# Mutating a minibinder against bacterial holo-[acyl-carrier-protein] synthase

The starting design, a 71-residue helical minibinder, sat against a largely helical, arginine-rich face of bacterial holo-[acyl-carrier-protein] synthase. All structures and changes in binding described here were computed, and none was checked by experiment.

Target sequence: MGIDHCEVERVARTLERFGERFLRRVFTEEEVRYCLRFSSPAERLAARFAAKEATAKALGTGLSHGVGWKMIEVRREKGKEPRLYLSGRAAVIACERGIMRWHLAITHAGGLATAIVIGEGGWNSGSEREPAAKSEEEPTAGS

Starting binder sequence: SEPEDDRAELATRMLRMSLDEAIAFLARAVKSGKYRLTPAVLADLLRQVQQLPPEELERAVRRVLEEARRQ

Modelled complex:
Amino acid sequence: MGIDHCEVERVARTLERFGERFLRRVFTEEEVRYCLRFSSPAERLAARFAAKEATAKALGTGLSHGVGWKMIEVRREKGKEPRLYLSGRAAVIACERGIMRWHLAITHAGGLATAIVIGEGGWNSGSEREPAAKSEEEPTAGS
Amino acid sequence: SEPEDDRAELATRMLRMSLDEAIAFLARAVKSGKYRLTPAVLADLLRQVQQLPPEELERAVRRVLEEARRQ
Repeated sequence: MGIDHCEVERVARTLERFGERFLRRVFTEEEVRYCLRFSSPAERLAARFAAKEATAKALGTGLSHGVGWKMIEVRREKGKEPRLYLSGRAAVIACERGIMRWHLAITHAGGLATAIVIGEGGWNSGSEREPAAKSEEEPTAGS
Repeated sequence: SEPEDDRAELATRMLRMSLDEAIAFLARAVKSGKYRLTPAVLADLLRQVQQLPPEELERAVRRVLEEARRQ
């Protein structure tokens, strides 16, 4: 499990100060495109920053051991909960550690974005779960 | 590397740090010699990312520089 939080105002000021230099370092093009559709993108960017940190904690690596910011992507479809997509070294480590499914929860309160990430492993420990390292947060749907 | 790219890198890493963590981190960055970190640049990073008020900035920058000398 990983939990982390991010102050929205810090992200807002960093975005104002560094613009694209900040965005391209941390976020995928899809994440930027999604967040910039909103009048106050800093809240959603802070949530994604917290989610990336929380996921890296759940992997046991932090953002080290070759695990980079963009290898942990938050995707959201209209009307659905946000989902984690891992790539590169992050995906390899998740697979090596038997993490087959990801659960992500994001909340906002008092200028703070908080993310909780749970990596679920073992699709055959007495239960008939499908492995999902690139997780869809649909617990009952097969894929 | 461009100085603004370096500053963006440092600021990004500082986003999740407490003040004490940021001071230790910036001290290591100063000691490394890899970045061009004048007192003005250190103050800018601490003000922007750590939200320090002006009356605390001088003390925080001094702490960074003292820590860098001690390793």

The binder's first helix opened with Glu2, Glu4 and Asp5, which formed salt bridges among target Arg17, Arg21 and Arg24. Further along, Ala8, Ala11, Thr12 and Leu15 covered a hydrophobic surface that included target Phe18, Phe22 and Phe49. The third helix and adjoining loops met target Arg10, Arg13 and Arg17. Each trial was compared with the template, meaning the best design up to that point.

## Trial 1: L15N

L15N was predicted to impair binding severely. Binder Leu15 had rested against target Arg10, Val11, Phe22 and Phe49, with a backbone hydrogen bond to Arg10. The variant could not be docked reliably, probably because a short polar amide suited this greasy pocket poorly.

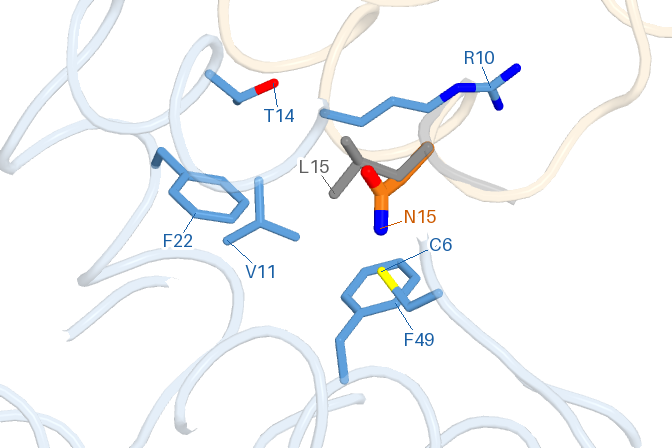
L15N overlaid on the template's pose near target Arg10, Val11, Phe22 and Phe49, with the old side chain gray, the new one orange and target residues blue. Here and below, any dashes link polar atoms that lie close in one sampled model; a bond that most other predictions lack is treated as absent in the text.

## Trial 2: E4L

The calculation strongly disfavored E4L. In the first helix, Glu4 had paired with target Arg17 and lain against Arg21. Leucine kept the Arg21 contact but could not form the salt bridge, which suggested that charge mattered between these arginines.

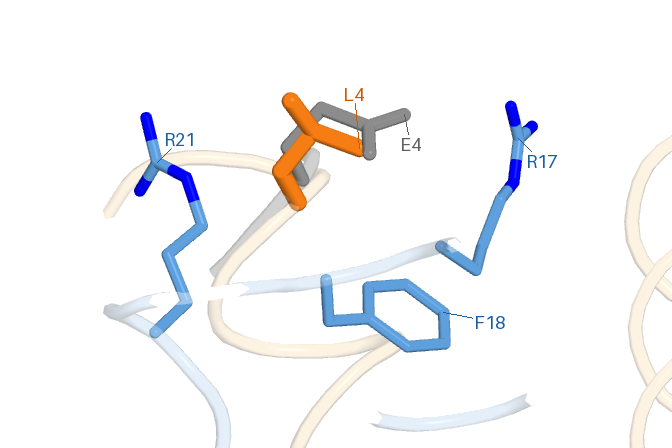
E4L beside target Arg17, Phe18 and Arg21.

## Trial 3: E9D

E9D was predicted to be harmless, though no improvement, and was not retained. Glutamate and aspartate both leaned on target Arg25 from the first helix, so shortening the acid apparently cost little.

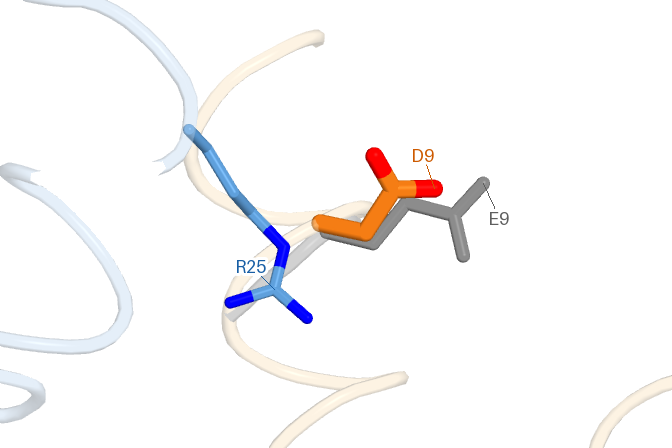
E9D beside target Arg25.

## Trial 4: E4M

E4M was inferior by the score. Methionine kept the contact with target Arg21 and also reached Phe18, but gave up the salt bridge to Arg17. The added packing seemed insufficient to replace that ion pair.

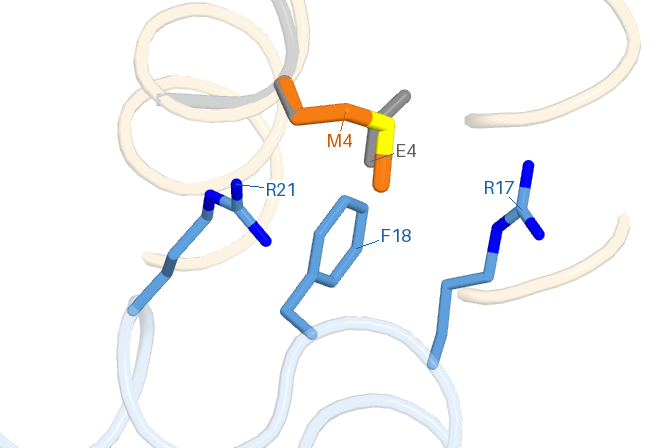
E4M with target Arg17, Phe18 and Arg21.

## Trial 5: E2R+D5S

Together, E2R+D5S were predicted to destabilize the complex greatly. Binder Glu2 had paired with target Arg21, and Asp5 with Arg21 and Arg24, alongside a backbone hydrogen bond involving Arg25. No dependable binding mode remained. Removing two acids and adding a positive charge plausibly spoiled the match to this basic patch, although the mutations' separate effects were unknown.

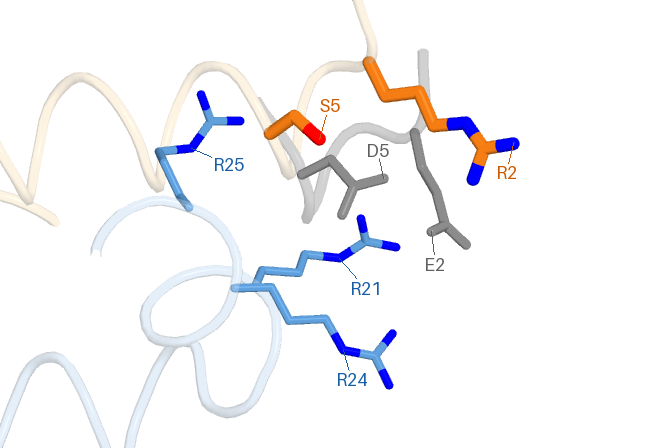
E2R+D5S near target Arg21, Arg24 and Arg25.

## Trial 6: M14W

M14W was predicted to be very harmful. Met14, late in the first helix, had only grazed target Arg10, yet the tryptophan variant had no well-defined placement. That slight contact did not explain the result; the bulky indole may have crowded the interface or the binder's own fold.

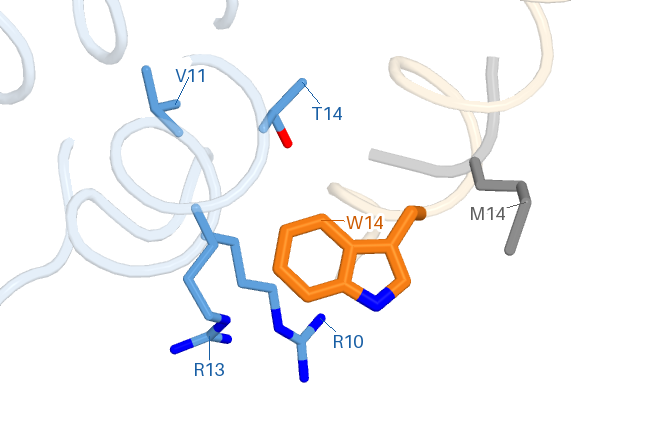
M14W near target Arg10, Val11, Arg13 and Thr14.

## Trial 7: L15T

With L15T, predicted binding deteriorated sharply, and the binder's position became uncertain. Threonine, like asparagine, is shorter and more polar than leucine, and probably could not fill the pocket formed by target Val11, Phe22 and Phe49.

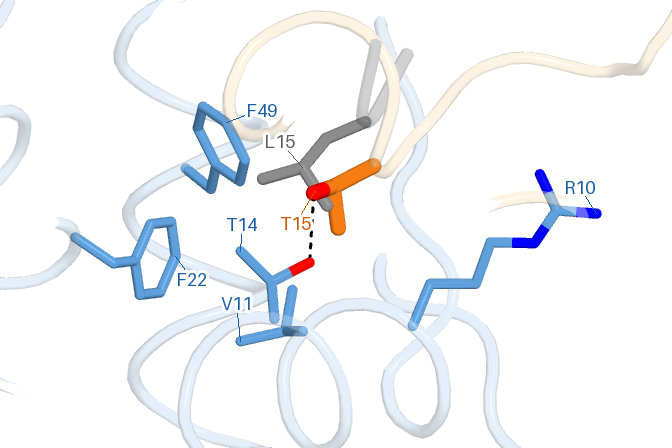
L15T near target Arg10, Val11, Thr14, Phe22 and Phe49.

## Trial 8: D44E+Q51G

D44E+Q51G was predicted to improve binding and became the template. In the third helix, Glu44 preserved the salt bridge that Asp44 had made with target Arg17. In the following loop, glycine surrendered most of Gln51's contact with target Arg13, while binder Val49 gained a backbone hydrogen bond to that arginine. A longer acid or a more flexible loop could have eased the fit, but neither mutation was tested alone.

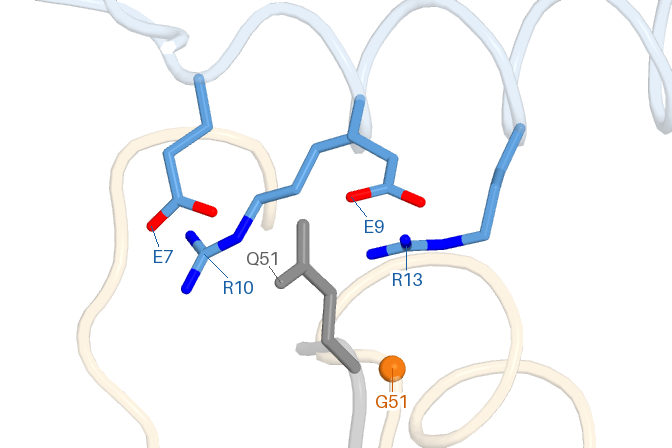
Q51G near target Glu7, Glu9, Arg10 and Arg13.

## Trial 9: M14V

M14V left predicted binding essentially unchanged, and the template stood. Valine, like methionine, merely brushed target Arg10. Other contacts shifted in both directions: binder Thr12, for example, traded target Phe22 for Phe49, Leu15 gained Thr14, and Val49 lost its backbone hydrogen bond to Arg10. Position 14 thus appeared to tolerate a smaller side chain, unlike a much larger one.

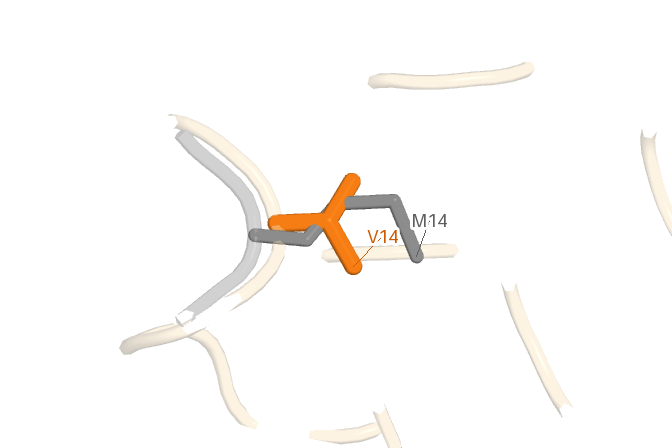
M14V, with no target residue close enough to be drawn.

## Trial 10: A11M

A11M was heavily disfavored by the calculation. Ala11, in the middle of the first helix, had sat against target Phe18. Methionine additionally reached target Thr14, but binder Gln48 lost its contact with Arg17 and Gln50 its hydrogen bond to Arg10. The longer side chain may have wedged the third helix away from the target.

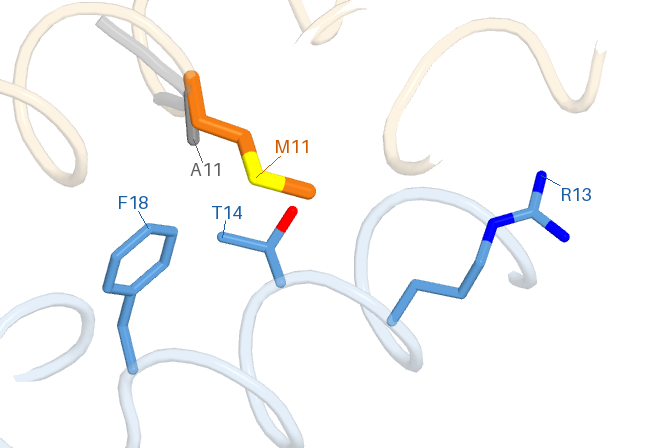
A11M near target Arg13, Thr14 and Phe18.

## Trial 11: E4Q

E4Q was predicted to impair binding. Glutamine still lay against target Arg21, but a neutral hydrogen bond replaced the salt bridge to Arg17. Because the two side chains are nearly identical in shape, this comparison pointed most directly to the value of the negative charge.

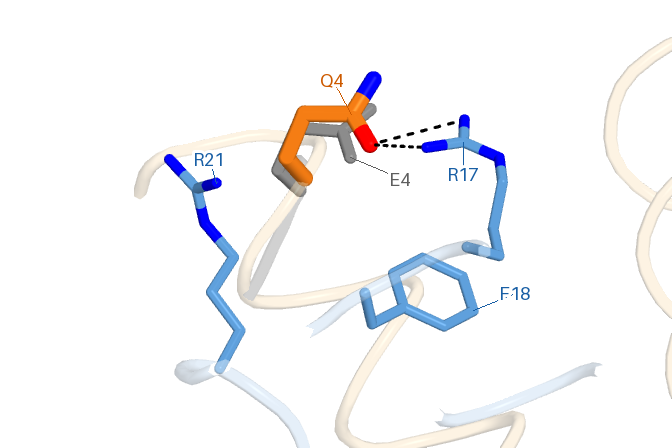
E4Q facing target Arg17, Phe18 and Arg21.

## Trial 12: E4Y

By the score, E4Y was far inferior. Tyrosine also hydrogen-bonded to target Arg17 and touched Arg21, but binder Asp5 lost its salt bridge to Arg24 and Ala8 its contact with Arg21. Binder Arg16 gained a salt bridge to target Asp4 while approaching the like-charged Lys57. The ring's bulk may have compounded the loss of charge by shifting the helix.

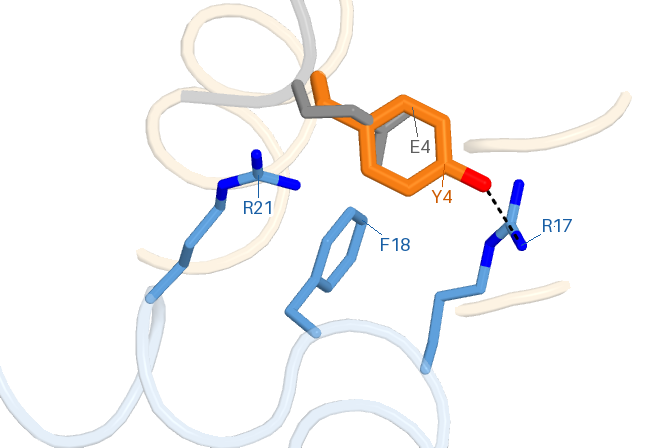
E4Y alongside target Arg17, Phe18 and Arg21.

## Trial 13: M17D

A large destabilization of the complex was predicted for M17D. Met17, in the loop after the first helix, had contributed a backbone hydrogen bond to target Arg10. Aspartate could in principle make the same bond, yet no trustworthy arrangement emerged. The contacts left this unexplained, although methionine may have supported the loop's shape.

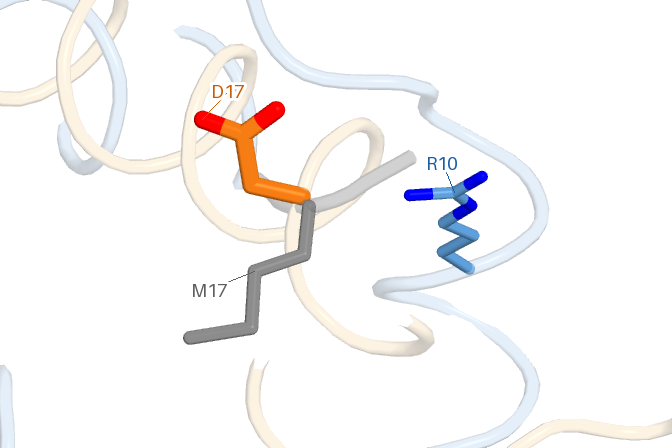
M17D overlaid on the template's pose beside target Arg10.

## Trial 14: Q48I

The calculation strongly favored Q48I, which became the template. In the third helix, Gln48 had made a backbone hydrogen bond to target Arg13 and rested on Arg17. Isoleucine kept both interactions and packed against Arg13 as well, although binder Gln50 lost its hydrogen bond to Arg10. Arginine has a nonpolar stem beneath its charged tip, and a branched hydrocarbon probably fitted well between two such stems.

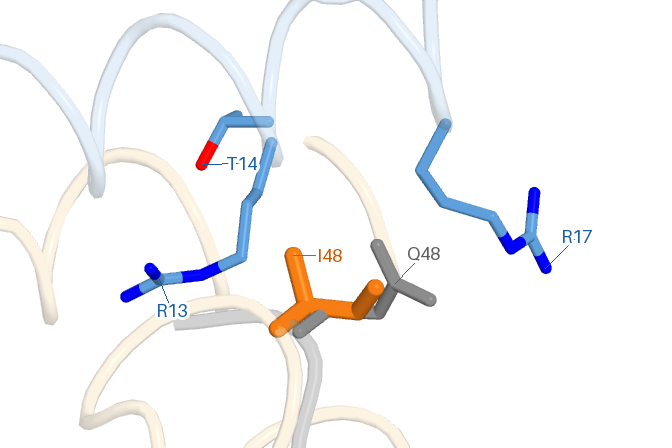
Q48I near target Arg13, Thr14 and Arg17.

## Trial 15: T12I

T12I was predicted to stabilize the complex and was carried forward. Isoleucine touched the same target residues as the template's threonine, Phe22, Arg25, Val26 and Trp69, presumably matching this mostly nonpolar pocket better without a hydroxyl group. Binder Asp5 exchanged its backbone hydrogen bond with target Arg25 for packing and a salt bridge, while Glu9 lost contact with that arginine. Binder Gln50 regained its hydrogen bond to Arg10.

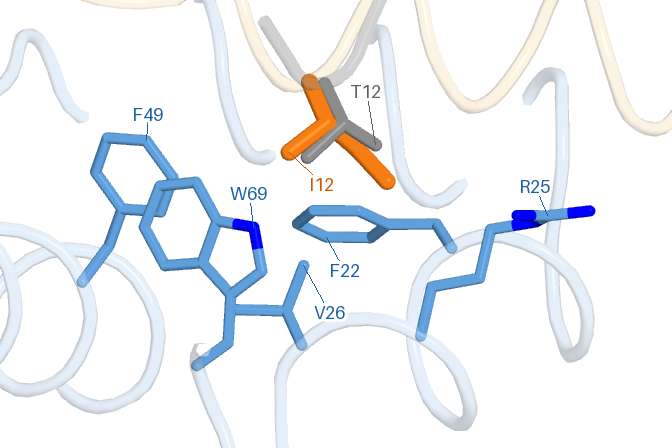
T12I among target Phe22, Arg25, Val26, Phe49 and Trp69.

## Trial 16: R7K

R7K made no appreciable difference to the score and was not adopted. At this first-helix position, both side chains lay on target Phe18 and held a positive charge near Arg17, so any repulsion presumably persisted.

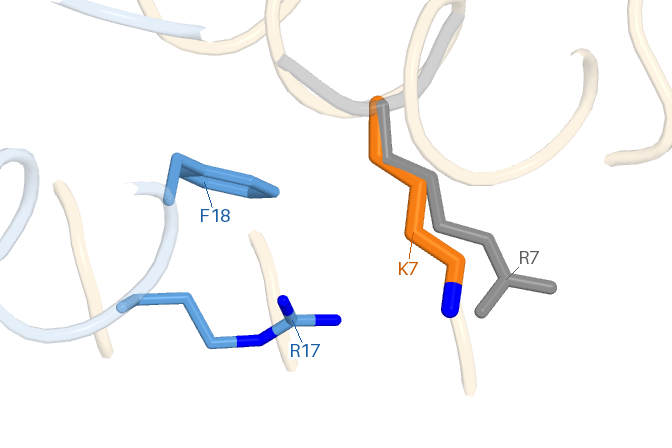
R7K beside target Arg17 and Phe18.

## The final design and the target's preferences

The best design carried T12I+D44E+Q48I+Q51G. Its interface was modelled with confidence, and it was predicted to bind far better than the starting design.

Final binder sequence: SEPEDDRAELAIRMLRMSLDEAIAFLARAVKSGKYRLTPAVLAELLRIVQGLPPEELERAVRRVLEEARRQ

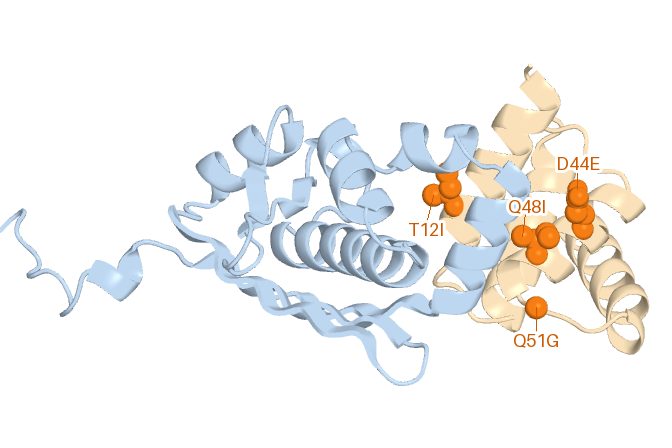
The final complex, with the target pale blue, the binder pale orange and the side chains that differ from the start as orange spheres.

The predictions favored a hydrophobic center bordered by acids. At the center, binder Leu15 occupied the pocket of target Val11, Phe22 and Phe49, and Ile12 that of Phe22, Val26 and Trp69, with Ala11 remaining small against Phe18. On the third helix, nonpolar Ile48 suited the stems of target Arg13 and Arg17.

At the border, binder position 4 favored glutamate, paired with target Arg17, over every neutral replacement tried. Binder Asp5 paired with target Arg21 and Arg25, and Glu44 with Arg17, although their individual contributions were not isolated, nor was that of Gly51. Backbone hydrogen bonds from binder positions 15, 17, 48 and 49 engaged target Arg10 and Arg13.

The calculations argued against short polar residues at binder position 15, added bulk at 11 or 14, aspartate at 17 and a more positive start to the first helix. Conservative exchanges at 7 and 9, and valine at 14, were tolerated without predicted gain.